The surface this minibinder covers on Lactobacillus shikimate dehydrogenase is a broad patchwork of helices, strands and loops. Hydrophobic and aromatic side chains lie across much of it, mixed with polar groups that can form hydrogen bonds.

The target sequence, which may be one domain of the enzyme: MIASGIILSELRTNAHLTKEKIMTNKITGVDGPITGWLDGHTYLIGLMAYPIRHSMSPTMHNNAFAKLGLNYAYLCFEIGNDKLEGAVNAIRTLDMRGSNVSMPNKKEVIKYLDKLSPASKMCDAVNTIVNDNGVLTGYTTDGIGFVQALKDEGIEIRIKL

The 63-residue starting binder: MRIRKTATAVPLTPPDEDGNFILLIADIELEDNDGNIYDLVVLAMVNVDTGEATIQEMFLVKR

All structures and binding effects here are computed rather than measured, and the predictions may be mistaken. Each round makes one edit to the template, meaning the best design so far, and is judged against it.

Round 1 makes the edit L12F in a binder loop, where the leucine rests against target Y72 and forms a backbone hydrogen bond with it. Predicted binding is weaker. The variant has no reliable pose, so its contacts can't be read, but a rigid ring may fit poorly in the space that leucine occupies.

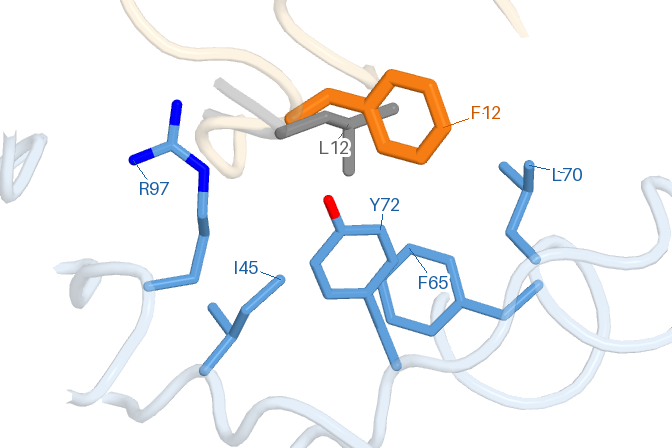
L12F near target I45, F65, L70, Y72 and R97, with the old side chain gray, the new one orange and target residues blue. Here and below, any dashes link polar atoms that lie close in one sampled model; the description keeps to bonds found in a majority of the models.

Round 2 tries N33D, putting a negative charge on a loop residue that has no lasting contact with the target. Predicted affinity is about the same, and the template stays. The aspartate finds no steady partner either, although the binder shifts and its T8 loses contact with target N100.

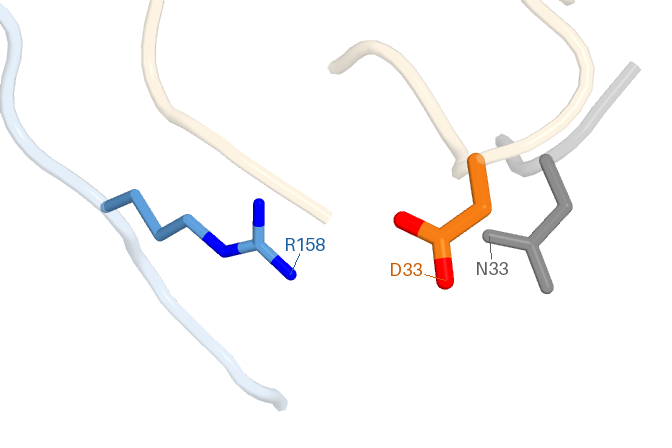
N33D near target R158, with the old binder laid onto the new pose.

In round 3, A7Y enlarges a loop alanine that lies against target G143. Predicted binding is essentially unchanged, so the edit is left behind. The tyrosine hydrogen-bonds to the backbone of target G143 and also reaches I144, while a shifted pose brings binder M58 against target L11. Extra contacts do not necessarily make a better design.

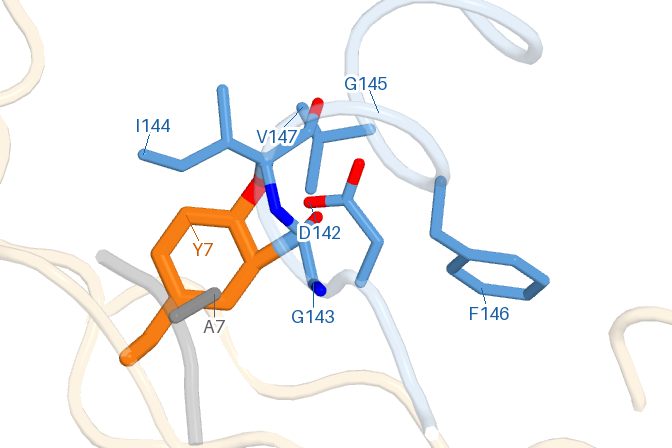
A7Y beside the target stretch from D142 to V147.

Round 4 moves to the binder's second strand with I25Y, where the isoleucine touches F146 on a target helix. The edit is predicted to improve binding and joins the template. Tyrosine keeps that contact and extends to target T141 and G143. Nearby, binder T8 meets target N127, and binder A9 gains a backbone hydrogen bond to target T141. The longer aromatic side chain probably fills spare room and helps seat the neighboring loop.

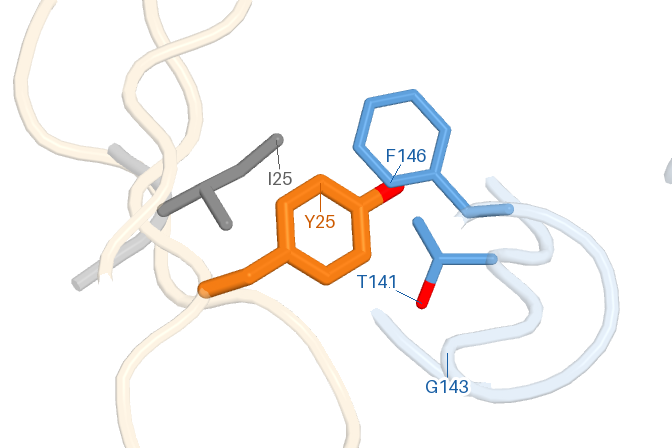
I25Y with target T141, G143 and F146.

Round 5 tests V10M. This loop valine nestles among target I45, H61, F65 and Y74. The variant underperforms in silico and cannot be placed on the target with confidence. Both side chains are hydrophobic, so shape is the likely issue: a pocket suited to short, branched valine may not take a long, flexible methionine.

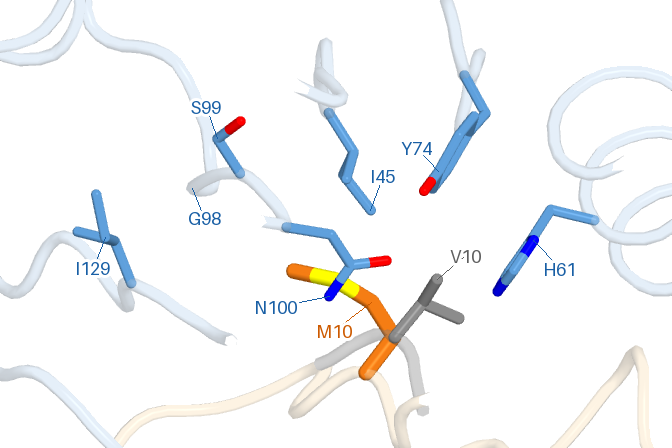
V10M among target residues including I45, H61, Y74 and N100.

Next door, round 6 makes A9I. The alanine lies against target T141, and its backbone hydrogen-bonds to target N100 and T141. Predicted affinity decreases sharply, and no dependable pose emerges. With the backbone held so close to the target, there is probably little room for a bulky side chain.

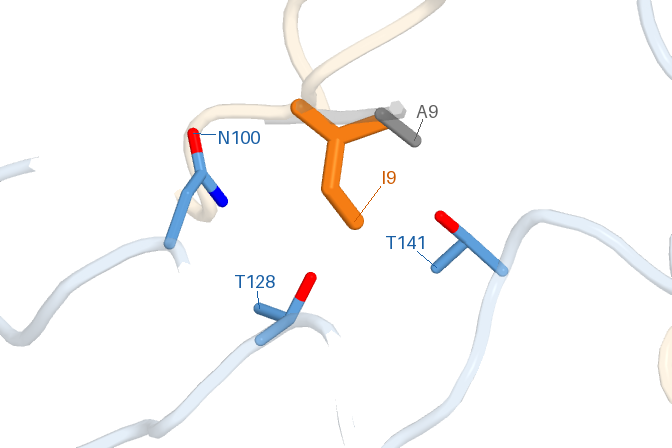
A9I with target N100, T128 and T141.

Round 7 tries A9L on the same alanine, with its bonds to target N100 and T141. This edit is predicted to impair binding, though less severely, and the pose is again uncertain. Both results suggest a size limit. Isoleucine may cost more because it branches right beside the backbone, while leucine branches one carbon farther out.

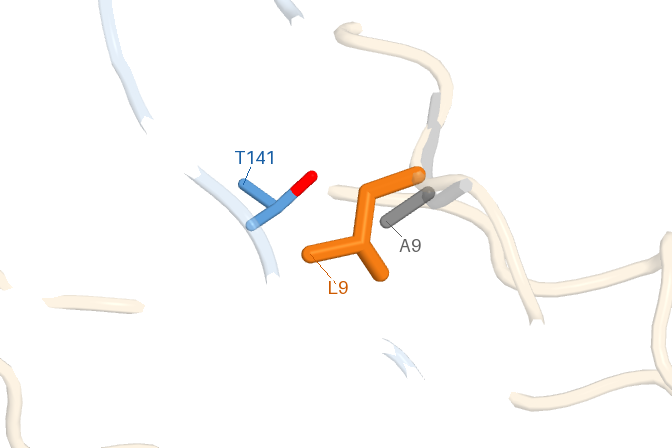
A9L beside target T141.

In round 8, F59Y adds a hydroxyl to a ring on the binder's fifth strand that touches target L68. Predicted binding is stronger, and the template now carries I25Y and F59Y. The pose adjusts, and the tyrosine lies against both K67 and L68 of the target helix. A ring with a polar tip plausibly suits this spot, where a leucine adjoins a charged lysine.

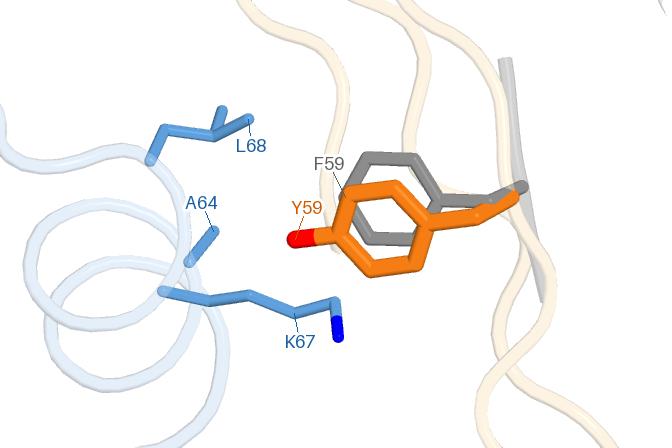
F59Y near target A64, K67 and L68, with the old binder laid onto the new pose.

Round 9 reverses a charge on the same strand with E52K, at a glutamate with no steady target partner. Predicted affinity decreases. The lysine has no partner either, but the binder moves, separating its M58 from target L11 and its L60 from target L8. Longer-range electrostatics could be involved, though the local contacts offer no explanation.

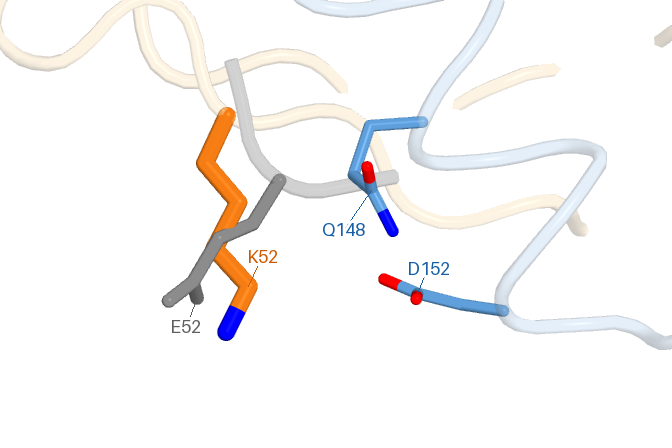
E52K with target Q148 and D152.

Round 10 applies N33D to the current template, where the loop asparagine still makes no regular contact with the target. Predicted binding holds about level, and the edit is not kept. The aspartate also stays unengaged, suggesting that the interface is indifferent to this swap in both backgrounds.

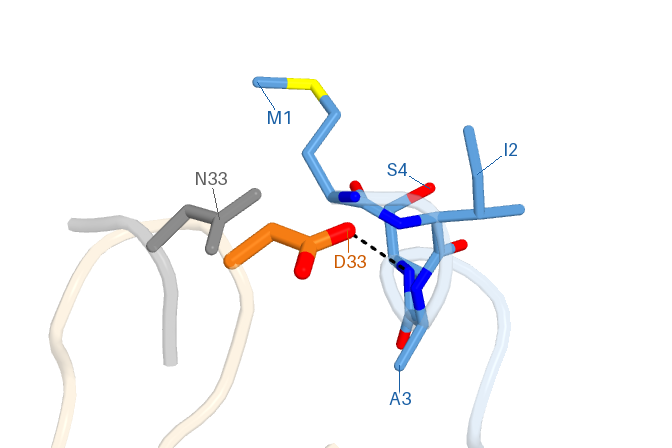
N33D with target M1, I2, A3 and S4.

Round 11 makes L23M on the second strand, where the leucine only grazes target T141. Predicted binding is much weaker. Methionine reaches target T128, and the shifted binder picks up contacts with target F65, D132 and K67. However, binder T8 leaves target N127, and binder A9 loses both its packing and its hydrogen bond with target T141. The gains apparently cannot make up for unseating that loop.

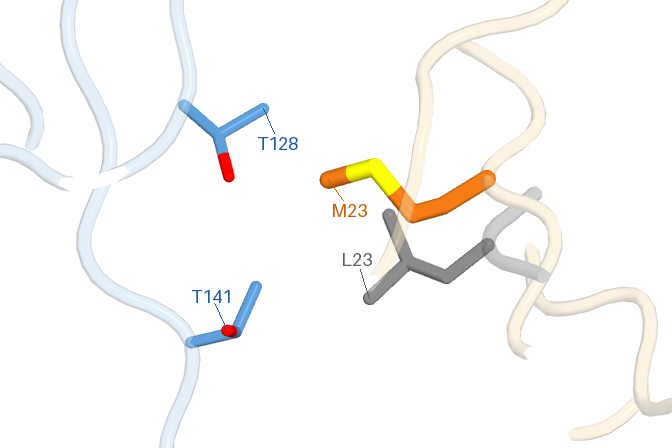
L23M with target T128 and T141.

Round 12 changes the binder's first residue with M1T. The methionine has no consistent target contact in this template. The variant underperforms badly in silico. Threonine makes no steady contact either, but the pose changes, adding contacts with target I157, F65 and A64 while losing those with N127 and, through binder E57, L68. The hydrogen bond from binder A9 to target T141 also disappears. Why a terminal edit does this is unclear.

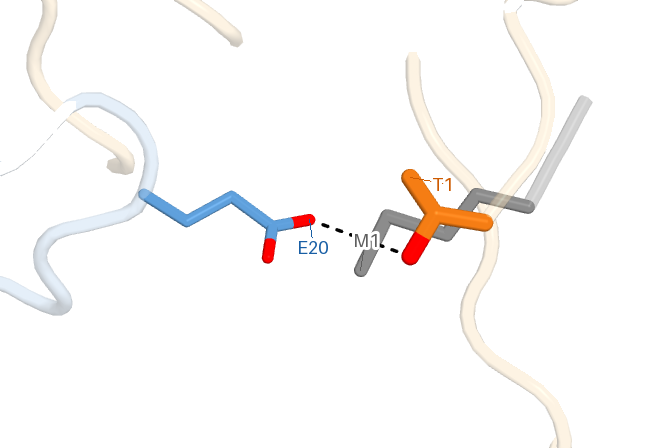
M1T near target E20, with the old binder laid onto the new pose.

In round 13, Y25E replaces the tyrosine that now leans on target F146 and hydrogen-bonds to the backbone of target T141. The edit is predicted to impair binding greatly, and it leaves no trustworthy pose. Glutamate removes the ring and probably puts an unpaired charge beside a hydrophobic surface. Given that isoleucine also trails tyrosine, the site seems to favor both reach and a broad nonpolar face.

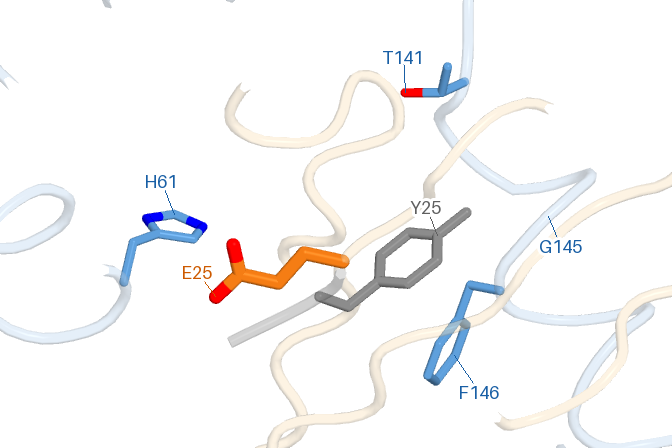
Y25E near target H61, T141, G145 and F146, with the variant laid onto the earlier design's pose.

Round 14 tests L24F at a second-strand leucine that contacts target F65. Predicted affinity decreases steeply. The phenylalanine touches target A64, F65, L68 and L70, and binder P15 meets target D132 in a shifted pose. Meanwhile, binder A9 loses its hydrogen bond to target T141, and binder E57 and Y59 part from target L68 and K67, respectively. The larger ring may act as a wedge, making its own contacts at the expense of others.

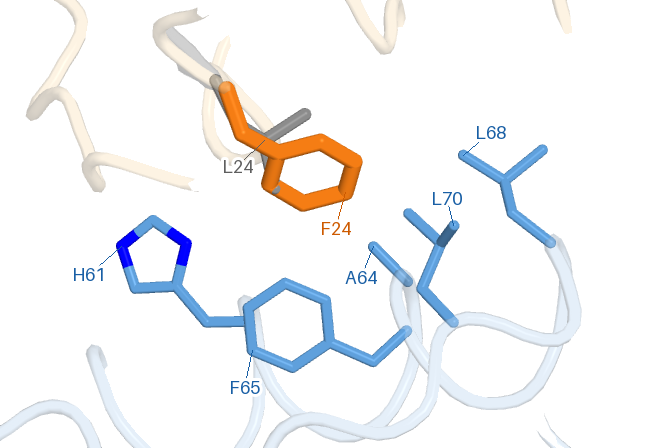
L24F with target H61, A64, F65, L68 and L70.

Round 15 revisits L12F. The leucine now sits against target F65 as well as Y72, and retains its backbone hydrogen bond to the latter. This time predicted binding is far weaker, again without a reliable pose. Losses on two templates support the idea that the site has room for leucine but not for a ring.

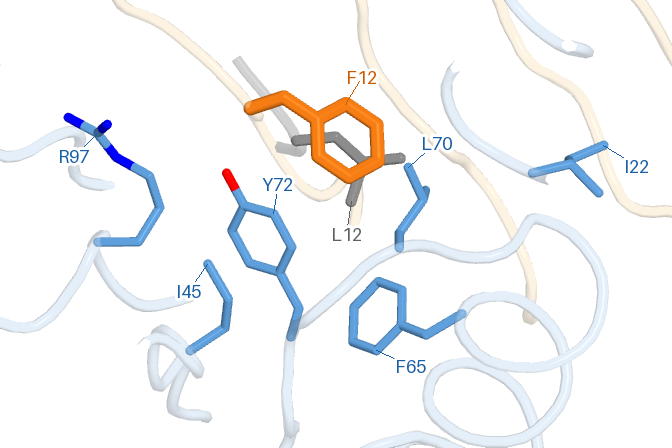
L12F with target I22, I45, F65, L70, Y72 and R97.

Round 16 makes D16Q at a loop aspartate with no persistent target contact. The variant underperforms in silico by a wide margin, and its placement is uncertain. Interface contacts don't explain this. Aspartate often stabilizes tight turns, so the effect might come through the binder's own shape.

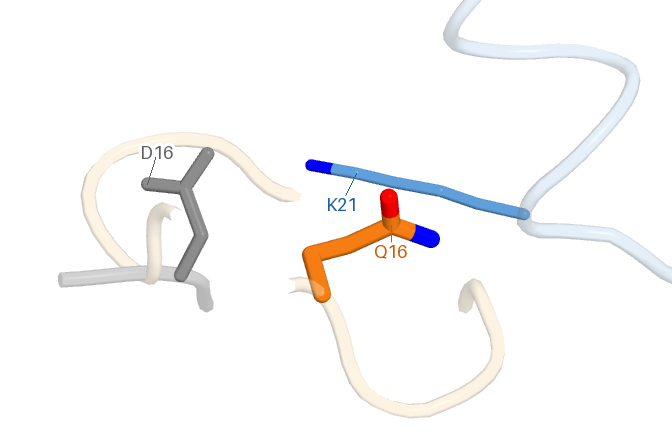
D16Q near target K21, with the variant laid onto the earlier design's pose.

In round 17, T8P replaces a loop threonine that touches target N100 and N127. Predicted affinity increases, and the edit enters the template. Proline keeps both partners. As the pose adjusts, binder T6 meets target G143 and binder V41 meets target A64, while binder A26 and L60 let go of target H61 and L8. Proline restricts the backbone, so it may hold the loop in a shape that already fits the target.

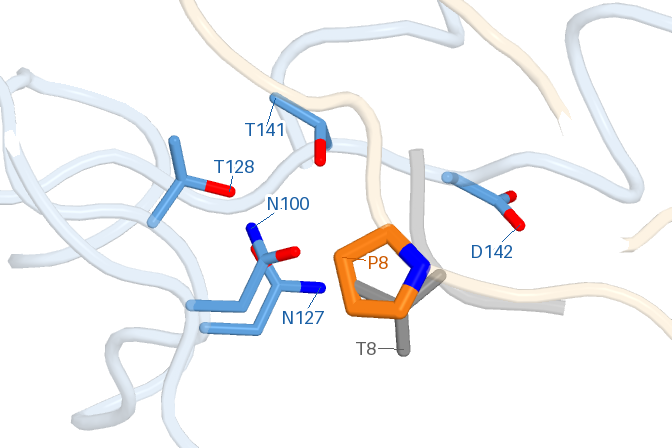
T8P with target N100, N127, T128, T141 and D142.

Round 18 tries P15I farther along that loop, where the proline just brushes target V130, D132 and Y139. Predicted binding is much weaker, and no pose can be assigned with confidence. Since its contacts are so light, this proline probably matters more for shaping the loop than for covering the target.

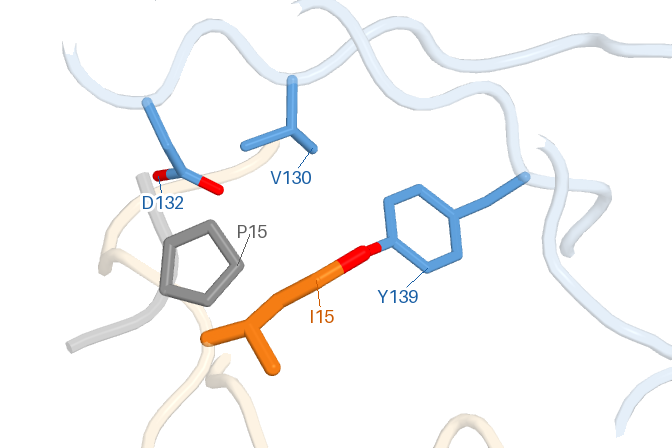
P15I with target V130, D132 and Y139.

Round 19 makes E52T, at a fifth-strand glutamate that now lightly touches target G5 and I7. The edit is predicted to impair binding severely. Threonine has no stable target contact, and the binder shifts, returning its A26 to target H61. Both replacements tried here remove a negative charge, which may matter, but the contacts don't account for so large a loss.

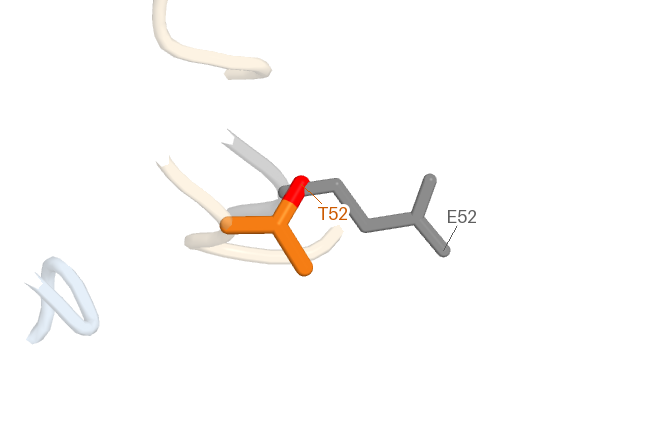
E52T with the old binder laid onto the new pose and no target residue close enough to draw.

The best design of the series is the one from round 17, combining T8P, I25Y and F59Y. Its predicted binding is far stronger than that of the starting binder, and its interface is modelled with confidence.

Its sequence: MRIRKTAPAVPLTPPDEDGNFILLYADIELEDNDGNIYDLVVLAMVNVDTGEATIQEMYLVKR

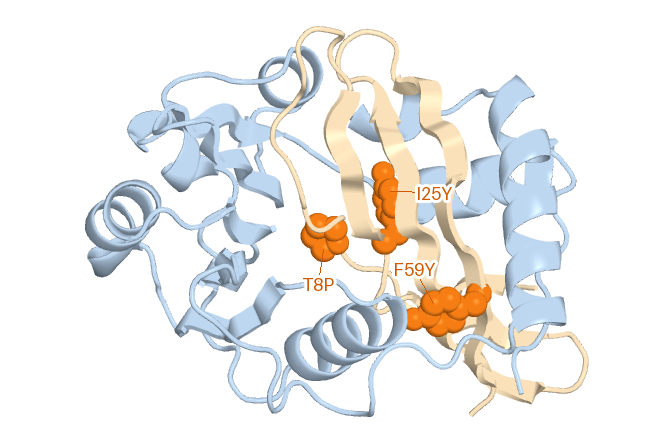
The whole final complex, with the target pale blue, the binder pale orange and side chains that differ from the start as orange spheres.

For this target, the predictions favor a closely fitted loop through binder positions 8 to 12. That means proline at 8 against target N100 and N127, and a small alanine at 9, whose backbone bonds to target N100 and T141. It also means compact valine at 10 among target I45, H61 and Y74, and leucine at 12 against target F65 and Y72. On the binder's strands, they favor leucine at 23 and 24, tyrosine at 25 against target G143 and F146, and tyrosine at 59 against target K67 and L68.

The predictions argue against larger side chains at binder positions 9, 10, 12 and 24, methionine at 23 and a negative charge at 25. They also favor keeping binder M1, P15, D16 and E52, however modest their contacts look. Several of the large predicted losses coincide with breaking the hydrogen bond from binder A9 to target T141, so be wary of any edit that adds contacts while disturbing that loop.